# Fitting a Minibinder to a DinB-like Helical Surface

A phenylalanine presents its aromatic ring on one helix of the target, a DinB-like domain-containing protein. A glutamine lies one turn away, and aliphatic side chains, a second helix and a proline-containing loop extend the site. The binder is a 68-residue helical miniprotein.

Target sequence: MRSTTEVLKAFETAVERYLAELNKLDMGSLLEKQSEEEWSIGQMYVHLIQSALFMHLHNIEQCLSSKDSALNADEKKTELGRQVFELGQFPPVPVKVPASPQYTPQPPESMESLIDGLNMVVERMRSTEPRLYQASVNNKIRHPRLGALNAQEWFLLIEMHYRHHFLQLDRLISNLEMYTREGDGMYL

Starting binder sequence: MSKKEELKIYEINLKFVKNPEGLIKILKDLKENGLITKEEYKEILNKAKDAKDLKEIIKKLIEKKKAQ

The two are predicted to dock like this:
């Protein structure tokens, strides 16, 4: 299993890649929905930012602030959670997200909002990493699909989650390139 | 985490939230974390005319609190 220092480095590399891909895009490409069943690229970026700040890092702070409580100490990972943490990655298949307003990210208002959001996640990851050993491994918060995770596991999850979404990003970018090639002759 | 850092996180998240339920959650979280008063929370909910107005009020409130 990778150390939290190694994971922080890998996370910084993942964000550099997300920022590099973002720099190649314009707001039109970011906002385009390629089908009603797909998020836009911009919505995927918003999802990465909001999940990290308001779920993953939030839950780490809950683990850190709970000093004497064995919060959910008896609870275990699901079978999927056990496999993900043993492999150090999500399965290479899309995760189905319910089509509901509660789980659908809003489109971004600007390129700058995505850049600022990603930089804030990196800043929070850097400040959080040296604090992780302060949390009891028995302080756990439930993940809806992976089961009960402690602070270190939530931290590892952030990087795995960002790395997993490259599959979606690569597909969405590939579809833009394929559409551009078809558009050279088809719409004219 | 400092109050100023917390305010920056909500300021960033506010850029991604347009629906009333999400905006009310941000405002409620600001109150529960001691970043705004209970009186400020109630006054804003009573005076906001719609989601767009609520979002702008919260944005200005965060800006003001950051400057303090």
């Amino acid at each position: 299993m990778r150390s939290t220092t190694e994971v922080l480095k890998a996370f910084e590399t993942a964000v550099e890649r997300y920022l590099a891909e973002l720099n190649k895009l314009d707001m039109g490409s970011l906002l385009e929905k390629q089908s009603e069943e797909e998020w836009s690229i911009g919505q995927m970026y918003v999802h990465l930012i909001q999940s990290a700040l308001f779920m993953h890092l939030h839950n780490i702070e809950q683990c850190l602030s709970s000093k004497d409580s064995a919060l959910n100490a008896d609870e275990k990972k699901t079978e999927l959670g056990r496999q993900v943490f043993e492999l150090g990655q999500f399965p290479p298949v899309p995760v189905k997200v319910p089509a509901s307003p509660q789980y659908t990210p809003q489109p971004p208002e600007s390129m700058e909002s995505l850049i600022d959001g990603l930089n804030m996640v990196v800043e929070r990851m850097r400040s959080t990493e040296p604090r992780l050993y302060q949390a009891s491994v028995n302080n756990k918060i439930r993940h809806p699909r992976l089961g009960a995770l402690n602070a270190q596991e939530w931290f590892l999850l952030i990087e795995m989650h960002y790395r997993h979404h490259f599959l979606q990003l690569d597909r969405l970018i590939s579809n833009l390139e394929m559409y551009t090639r078809e558009g050279d002759g088809m719409y004219l | 985490m400092s109050k100023k850092e917390e305010l920056k996180i909500y300021e960033i998240n506010l850029k991604f939230v347009k629906n009333p339920e999400g905006l009310i959650k941000i405002l409620k979280d600001l109150k529960e974390n001691g970043l705004i008063t209970k009186e400020e929370y109630k006054e804003i909910l009573n005076k906001a005319k719609d989601a767009k107005d609520l979002k702008e009020i919260i944005k200005k409130l965060i800006e003001k609190k950051k400057a303090q």

Binding has not been measured; every structure and outcome described here is a computed prediction.

In the starting model, binder helix 1 supplies most of the interface, running from target Phe54 and Arg124 toward target Val46 and Ser113. Each mutant is built from, and compared with, the best design so far, called the reference. A swap carries forward only if its mutant becomes the reference.

## The contact face of helix 1

The swap I9V shortens binder Ile9, which rests against target Phe54 and Arg124. Predicted binding after I9V is weaker, and the starting design remains the reference. The mutant cannot be placed reliably on the target, so its contacts are unknown. Valine is one carbon smaller and may fall short of the surface that isoleucine reaches.

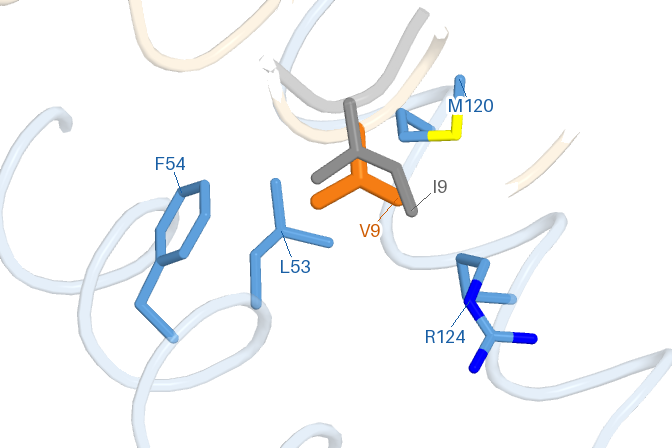
I9V beside target Leu53, Phe54, Met120 and Arg124, with the old side chain in gray, the new one in orange and target residues in blue. The close-ups each come from a single predicted structure, whose polar contacts are dashed; the discussion ignores those that don't recur across predictions.

At the end of helix 1, F16L replaces binder Phe16, whose ring lies among target Val46, Ile49, Gln50, Ser113 and Leu114. In the prediction, this mutant looks like a far better binder, and it becomes the reference. Leu16 keeps contact with target Val46, Ile49 and Ser113. Binder Lys15 leaves target Ser113, while binder Lys18 and Asn19 gain hydrogen bonds to target Gln106. Leucine touches less of the pocket, but its smaller size plausibly lets the following loop settle against the target.

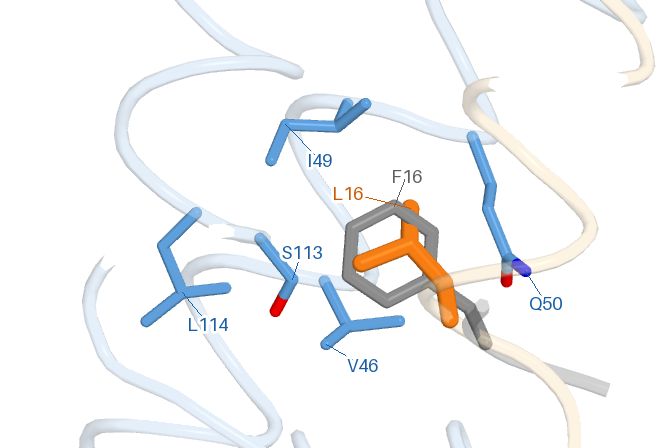
F16L among target Val46, Ile49, Gln50, Ser113 and Leu114.

N13D alters binder Asn13 in helix 1, which hydrogen-bonds to target Gln50 and leans on target Phe54. Its computed effect on binding is a large reduction, and the reference stands. No dependable binding geometry emerges. Aspartate has nearly the shape of asparagine, so the likely cost is chemical: it removes a hydrogen-bond donor and sets a negative charge beside an aromatic ring.

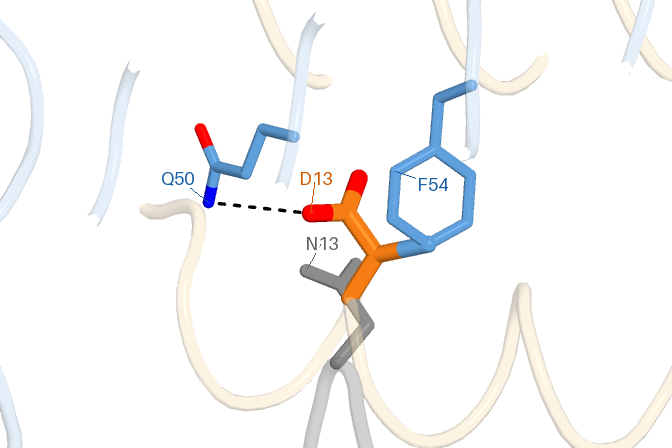
N13D with target Gln50 and Phe54.

## Helix 2 and the periphery

E32D shortens binder Glu32, a helix 2 residue with no lasting target contact. The mutant shows essentially unchanged binding in the model and is not adopted. Asp32 also stays clear of the target and keeps the same charge, which probably explains the indifference.

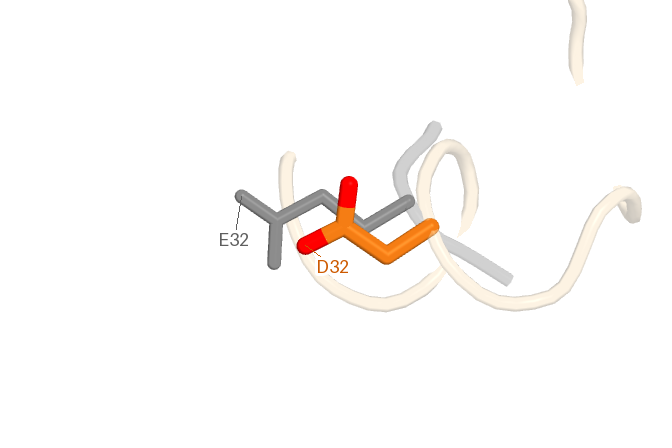
E32D, with no target residue near enough to draw.

## The hydrophobic patches and the adjoining loop

I12L moves the branch point of binder Ile12, which sits in helix 1 against target Asp116 and Met120. As a result, predicted affinity decreases, and the reference keeps isoleucine. Leu12 adds contact with target Gly117, binder Ile9 reaches target Met120, and binder Lys15 regains target Ser113. However, binder Leu16 loses target Ser113, and binder Lys18 loses target Glu109. The helix may be shifting at the expense of its far end.

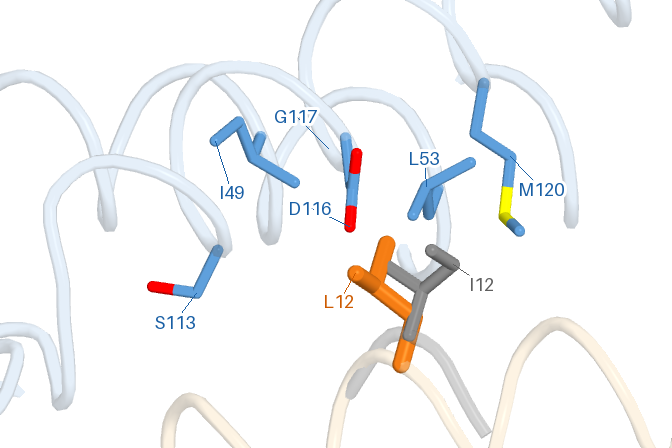
I12L near target Ser113, Asp116, Gly117 and Met120.

V17I enlarges binder Val17, a loop residue that only grazes target Gln50 and Gln106. Binding after this swap is predicted to be far weaker, so valine stays. The model finds no trustworthy placement for the mutant. Crowding is possible, but such light contacts do not explain so large a loss.

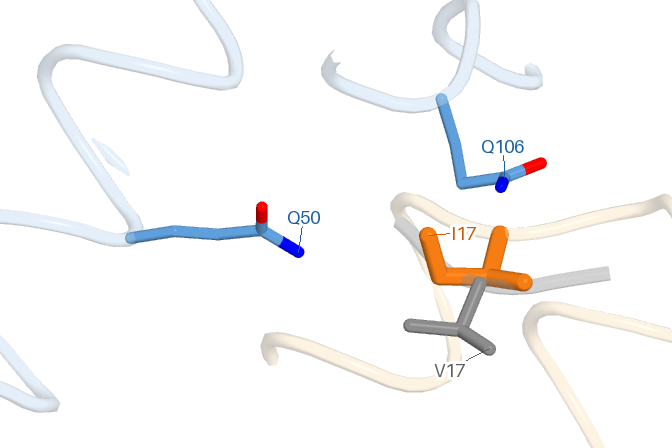
V17I with target Gln50 and Gln106.

I12N puts an amide in place of binder Ile12, the neighbor of target Asp116 and Met120. The modelled mutant looks like a far worse binder than the reference and is set aside. Its position on the target is uncertain. A polar group is probably costly to strip of water against the nonpolar side chain of methionine.

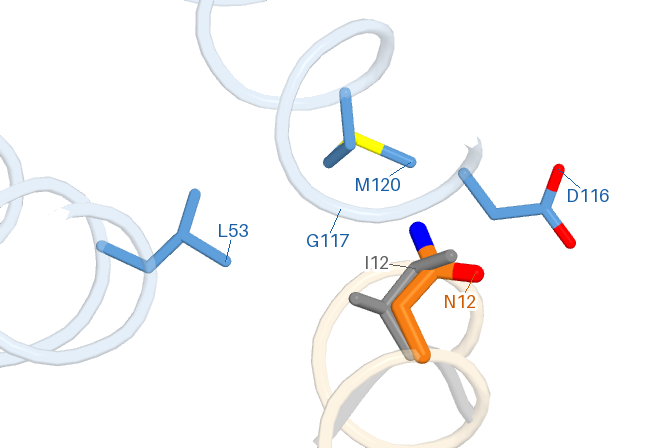
I12N laid onto the earlier design's pose, beside target Leu53, Asp116, Gly117 and Met120.

L16T changes binder Leu16, which contacts target Val46, Ile49 and Ser113. Judged against the reference, the predicted effect on binding is a large reduction, and leucine is retained. No reliable complex is obtained. Threonine is shorter, more polar and less favorable in a helix, so it likely leaves this largely hydrophobic pocket poorly filled.

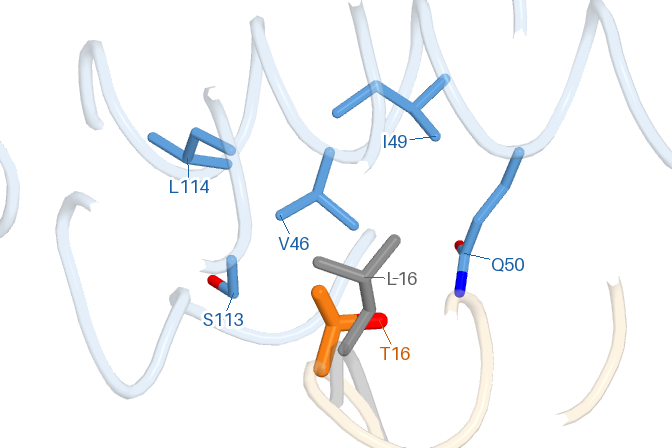
L16T superimposed on the earlier design's pose, among target Val46, Ile49, Gln50, Ser113 and Leu114.

## Beside the target's loop

E6Q+L23Y changes binder Glu6 in helix 1 and Leu23 in helix 2, neither of which touches the target consistently. The mutant shows improved predicted binding and becomes the reference, with F16L still in place. Gln6 makes no lasting contact, and Tyr23 only brushes target Glu109. Binder Leu16, however, now reaches target Gln50 and Leu114 and forms a backbone-to-backbone hydrogen bond with target Glu109. Binder Lys18 and Asn19 give up their backbone hydrogen bonds to target Gln106. The benefit may come indirectly from better seating of Leu16, and it cannot be assigned to either swap alone.

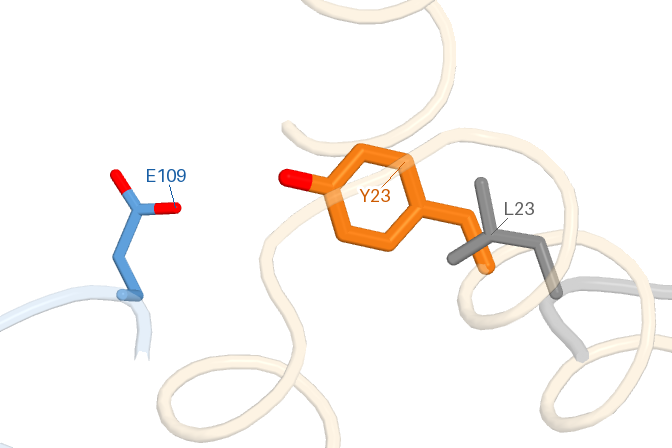
L23Y with target Glu109.

L16Y+G22P replaces binder Leu16, with its pocket contacts and backbone bond, and binder Gly22, which skims target Gln106 from helix 2. As a result, computed affinity decreases sharply, and neither swap is kept. The bound arrangement is unresolved. Tyrosine may crowd a pocket that already prefers leucine to phenylalanine, or proline may distort the nearby backbone. The pair does not separate these possibilities.

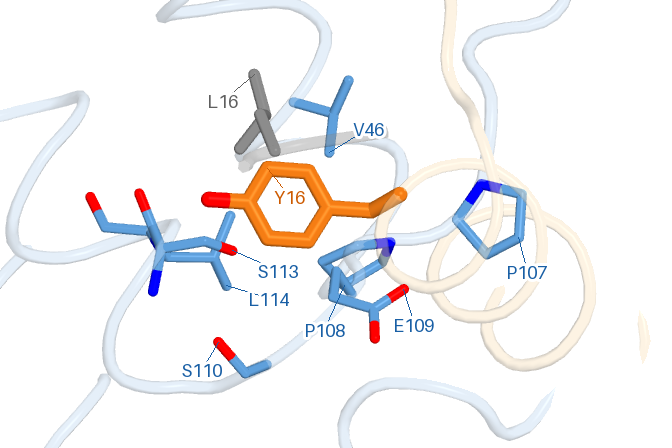
L16Y laid onto the earlier design's pose, near target Val46, Pro107, Pro108, Glu109, Ser113 and Leu114.

## Around target Phe54 and Met120

Y10K+K55H changes binder Tyr10, which lies against target Phe54 from helix 1, and binder Lys55, which forms a salt bridge to target Glu109 from helix 4. Predicted binding after these swaps is far weaker, and the reference stands. Neither new residue holds a target contact. Binder Lys8 and Ile9 gain target Met120, but binder Met1, Ile9 and Lys18 lose target Glu61, Leu53 and Pro107, respectively. Loss of the aromatic packing, the salt bridge or both could be responsible.

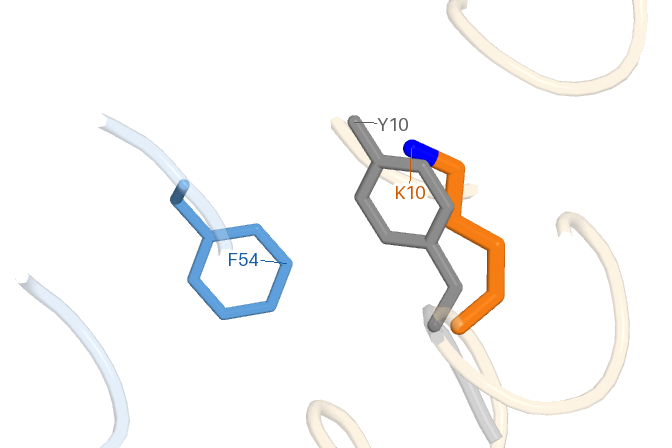
Y10K with target Phe54.

Y10W offers target Phe54 a larger ring in place of its partner, binder Tyr10. The modelled mutant looks like a worse binder than the reference, so tyrosine stays. Trp10 makes no persistent contact with the target. Aromatic character alone seems insufficient, perhaps because the bulkier indole cannot lie where the tyrosine ring does.

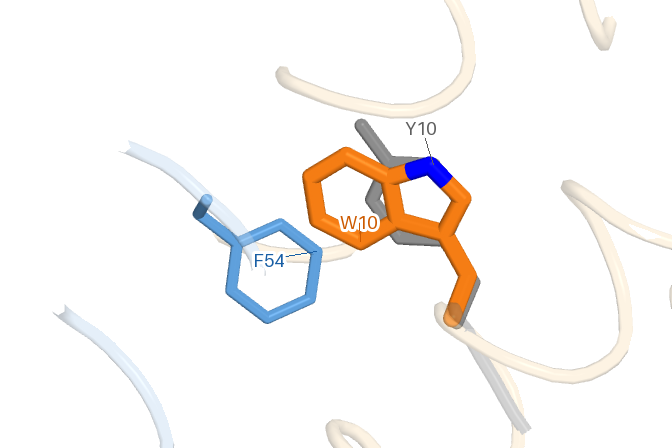
Y10W with target Phe54.

I12L is now made in the reference carrying E6Q+F16L+L23Y, where binder Ile12 still touches target Asp116 and Met120. Its predicted effect on binding is an improvement, and the mutant becomes the reference. Leu12 again adds target Gly117. This time binder Val17 settles against target Val46 and Gln106, and binder Lys18 gains a backbone hydrogen bond to target Glu109. Binder Lys18 leaves target Pro107, and the salt bridge from binder Lys55 disappears.

The same swap thus has opposite outcomes in backgrounds that differ only by E6Q+L23Y. Since Leu12 touches the same residues in both, the difference probably lies in how the end of helix 1 and its loop respond. A rejected swap can merit another test once the interface has shifted.

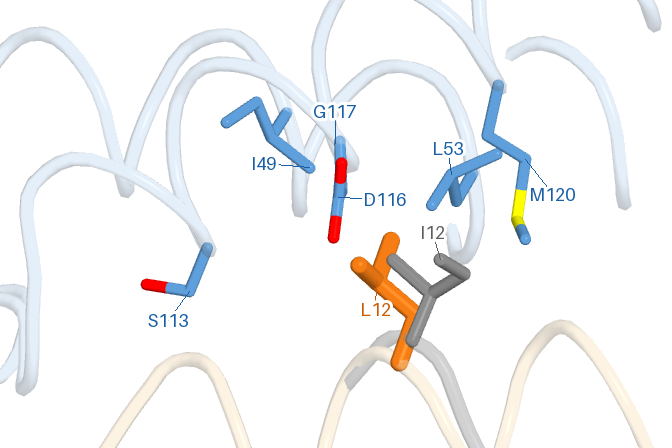
I12L with target Ile49, Leu53, Ser113, Asp116, Gly117 and Met120.

## Helix 4 and the contact with target Gln50

K66E reverses the charge of binder Lys66, which lies near the end of helix 4 without a regular target partner. The mutant shows about the same predicted binding and is not carried forward. Glu66 also lacks a partner, suggesting that this charge is too remote to matter much.

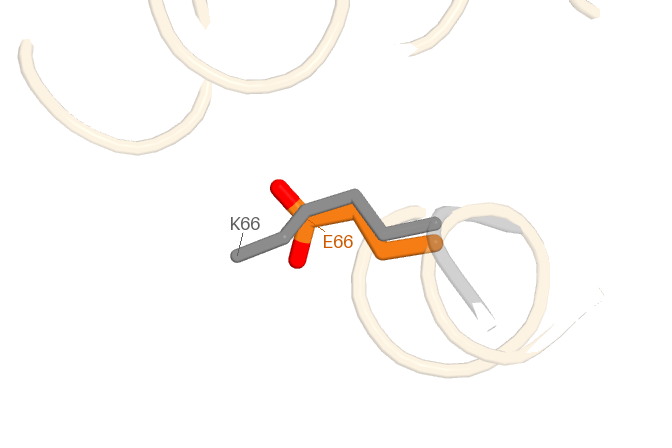
K66E, with no target residue close enough to show.

N13D is repeated in the current reference, where binder Asn13 still hydrogen-bonds to target Gln50 and touches target Phe54. As a result, expected affinity decreases steeply, and asparagine stays. Again the mutant has no well-defined placement. The penalty appears in both backgrounds, which points to a local need for the neutral amide.

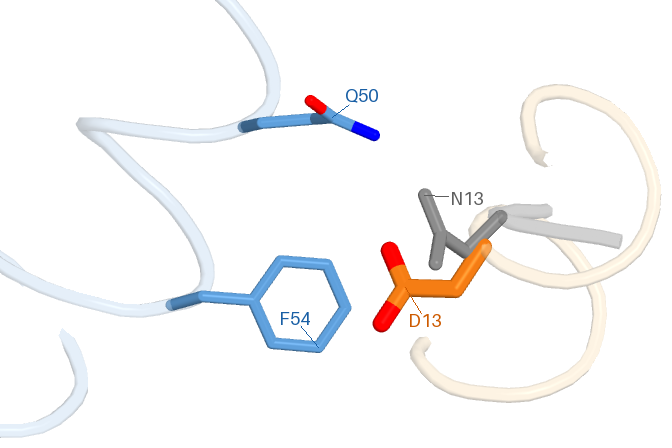
N13D overlaid on the earlier design's pose, beside target Gln50 and Phe54.

N13H gives the same binder residue an imidazole ring in place of the amide that meets target Gln50 and Phe54. Modelled binding after N13H is far weaker, and the reference is unchanged. The prediction is too uncertain to assign contacts. Histidine can donate a hydrogen bond and is often neutral, so this result, together with that for aspartate, suggests that size and geometry matter alongside charge.

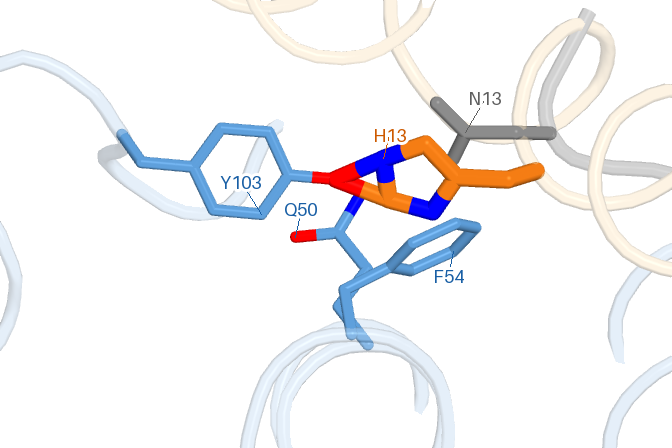
N13H with target Gln50, Phe54 and Tyr103.

K60E reverses the charge of binder Lys60, a helix 4 residue with no sustained target contact. In the prediction, the mutant looks like neither a better nor a worse binder than the reference, and it is not adopted. Glu60 does not engage the target either, which likely accounts for the result.

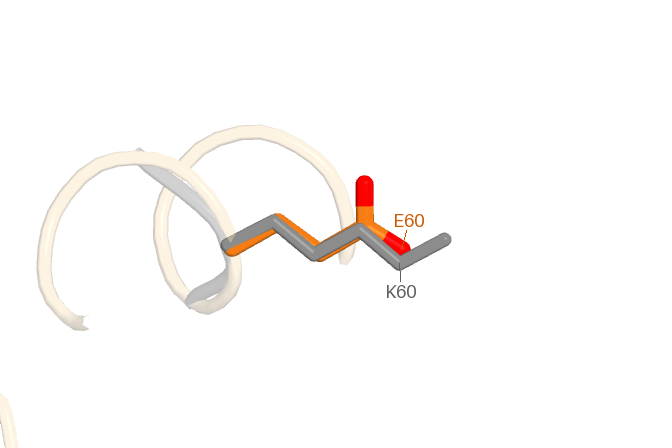
K60E, with no target residue within drawing distance.

## The assembled interface

The best design overall carries E6Q+I12L+F16L+L23Y. It is predicted to bind far better than the starting design, and its interface is modelled with confidence.

Final binder sequence: MSKKEQLKIYELNLKLVKNPEGYIKILKDLKENGLITKEEYKEILNKAKDAKDLKEIIKKLIEKKKAQ

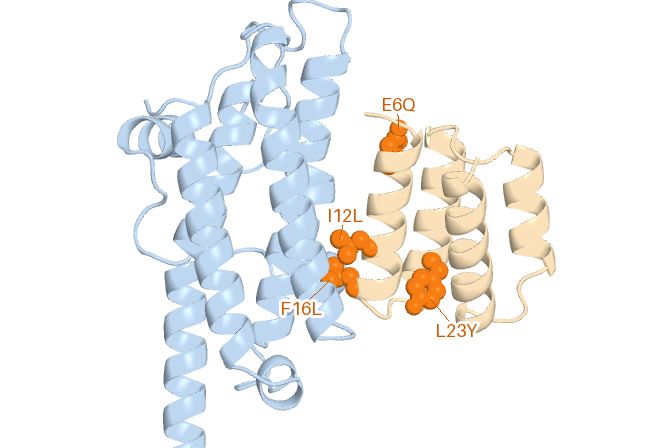
The whole final complex, with the target in pale blue, the binder in pale orange and side chains that differ from the start as orange spheres.

## What the target asks of a binder

The predictions favor a helix with closely fitted nonpolar side chains around a neutral amide. Binder Ile9 covers target Leu53, Phe54 and Met120, and binder Tyr10 meets the same phenylalanine. Binder Asn13 supplies the amide for target Gln50. Leucine at binder position 16 suits the pocket formed by target Val46, Ile49, Gln50, Ser113 and Leu114. Binder position 12 calls for an aliphatic side chain against target Met120, with leucine preferred to isoleucine only when E6Q+L23Y is present.

Beyond the helix, the favored design keeps binder Val17 and lays its loop along target Gln106 and Glu109, with backbone hydrogen bonds from binder Leu16 and Lys18 to that glutamate. The swaps tried at binder positions 32, 60 and 66 make little difference.

The predictions disfavor valine at binder position 9, tryptophan at 10, asparagine at 12, aspartate or histidine at 13, threonine or phenylalanine at 16, and isoleucine at 17. L16Y+G22P and Y10K+K55H are disfavored as pairs. On this surface even a single carbon can change the predicted fit, so each swap is best judged in the design that will carry it.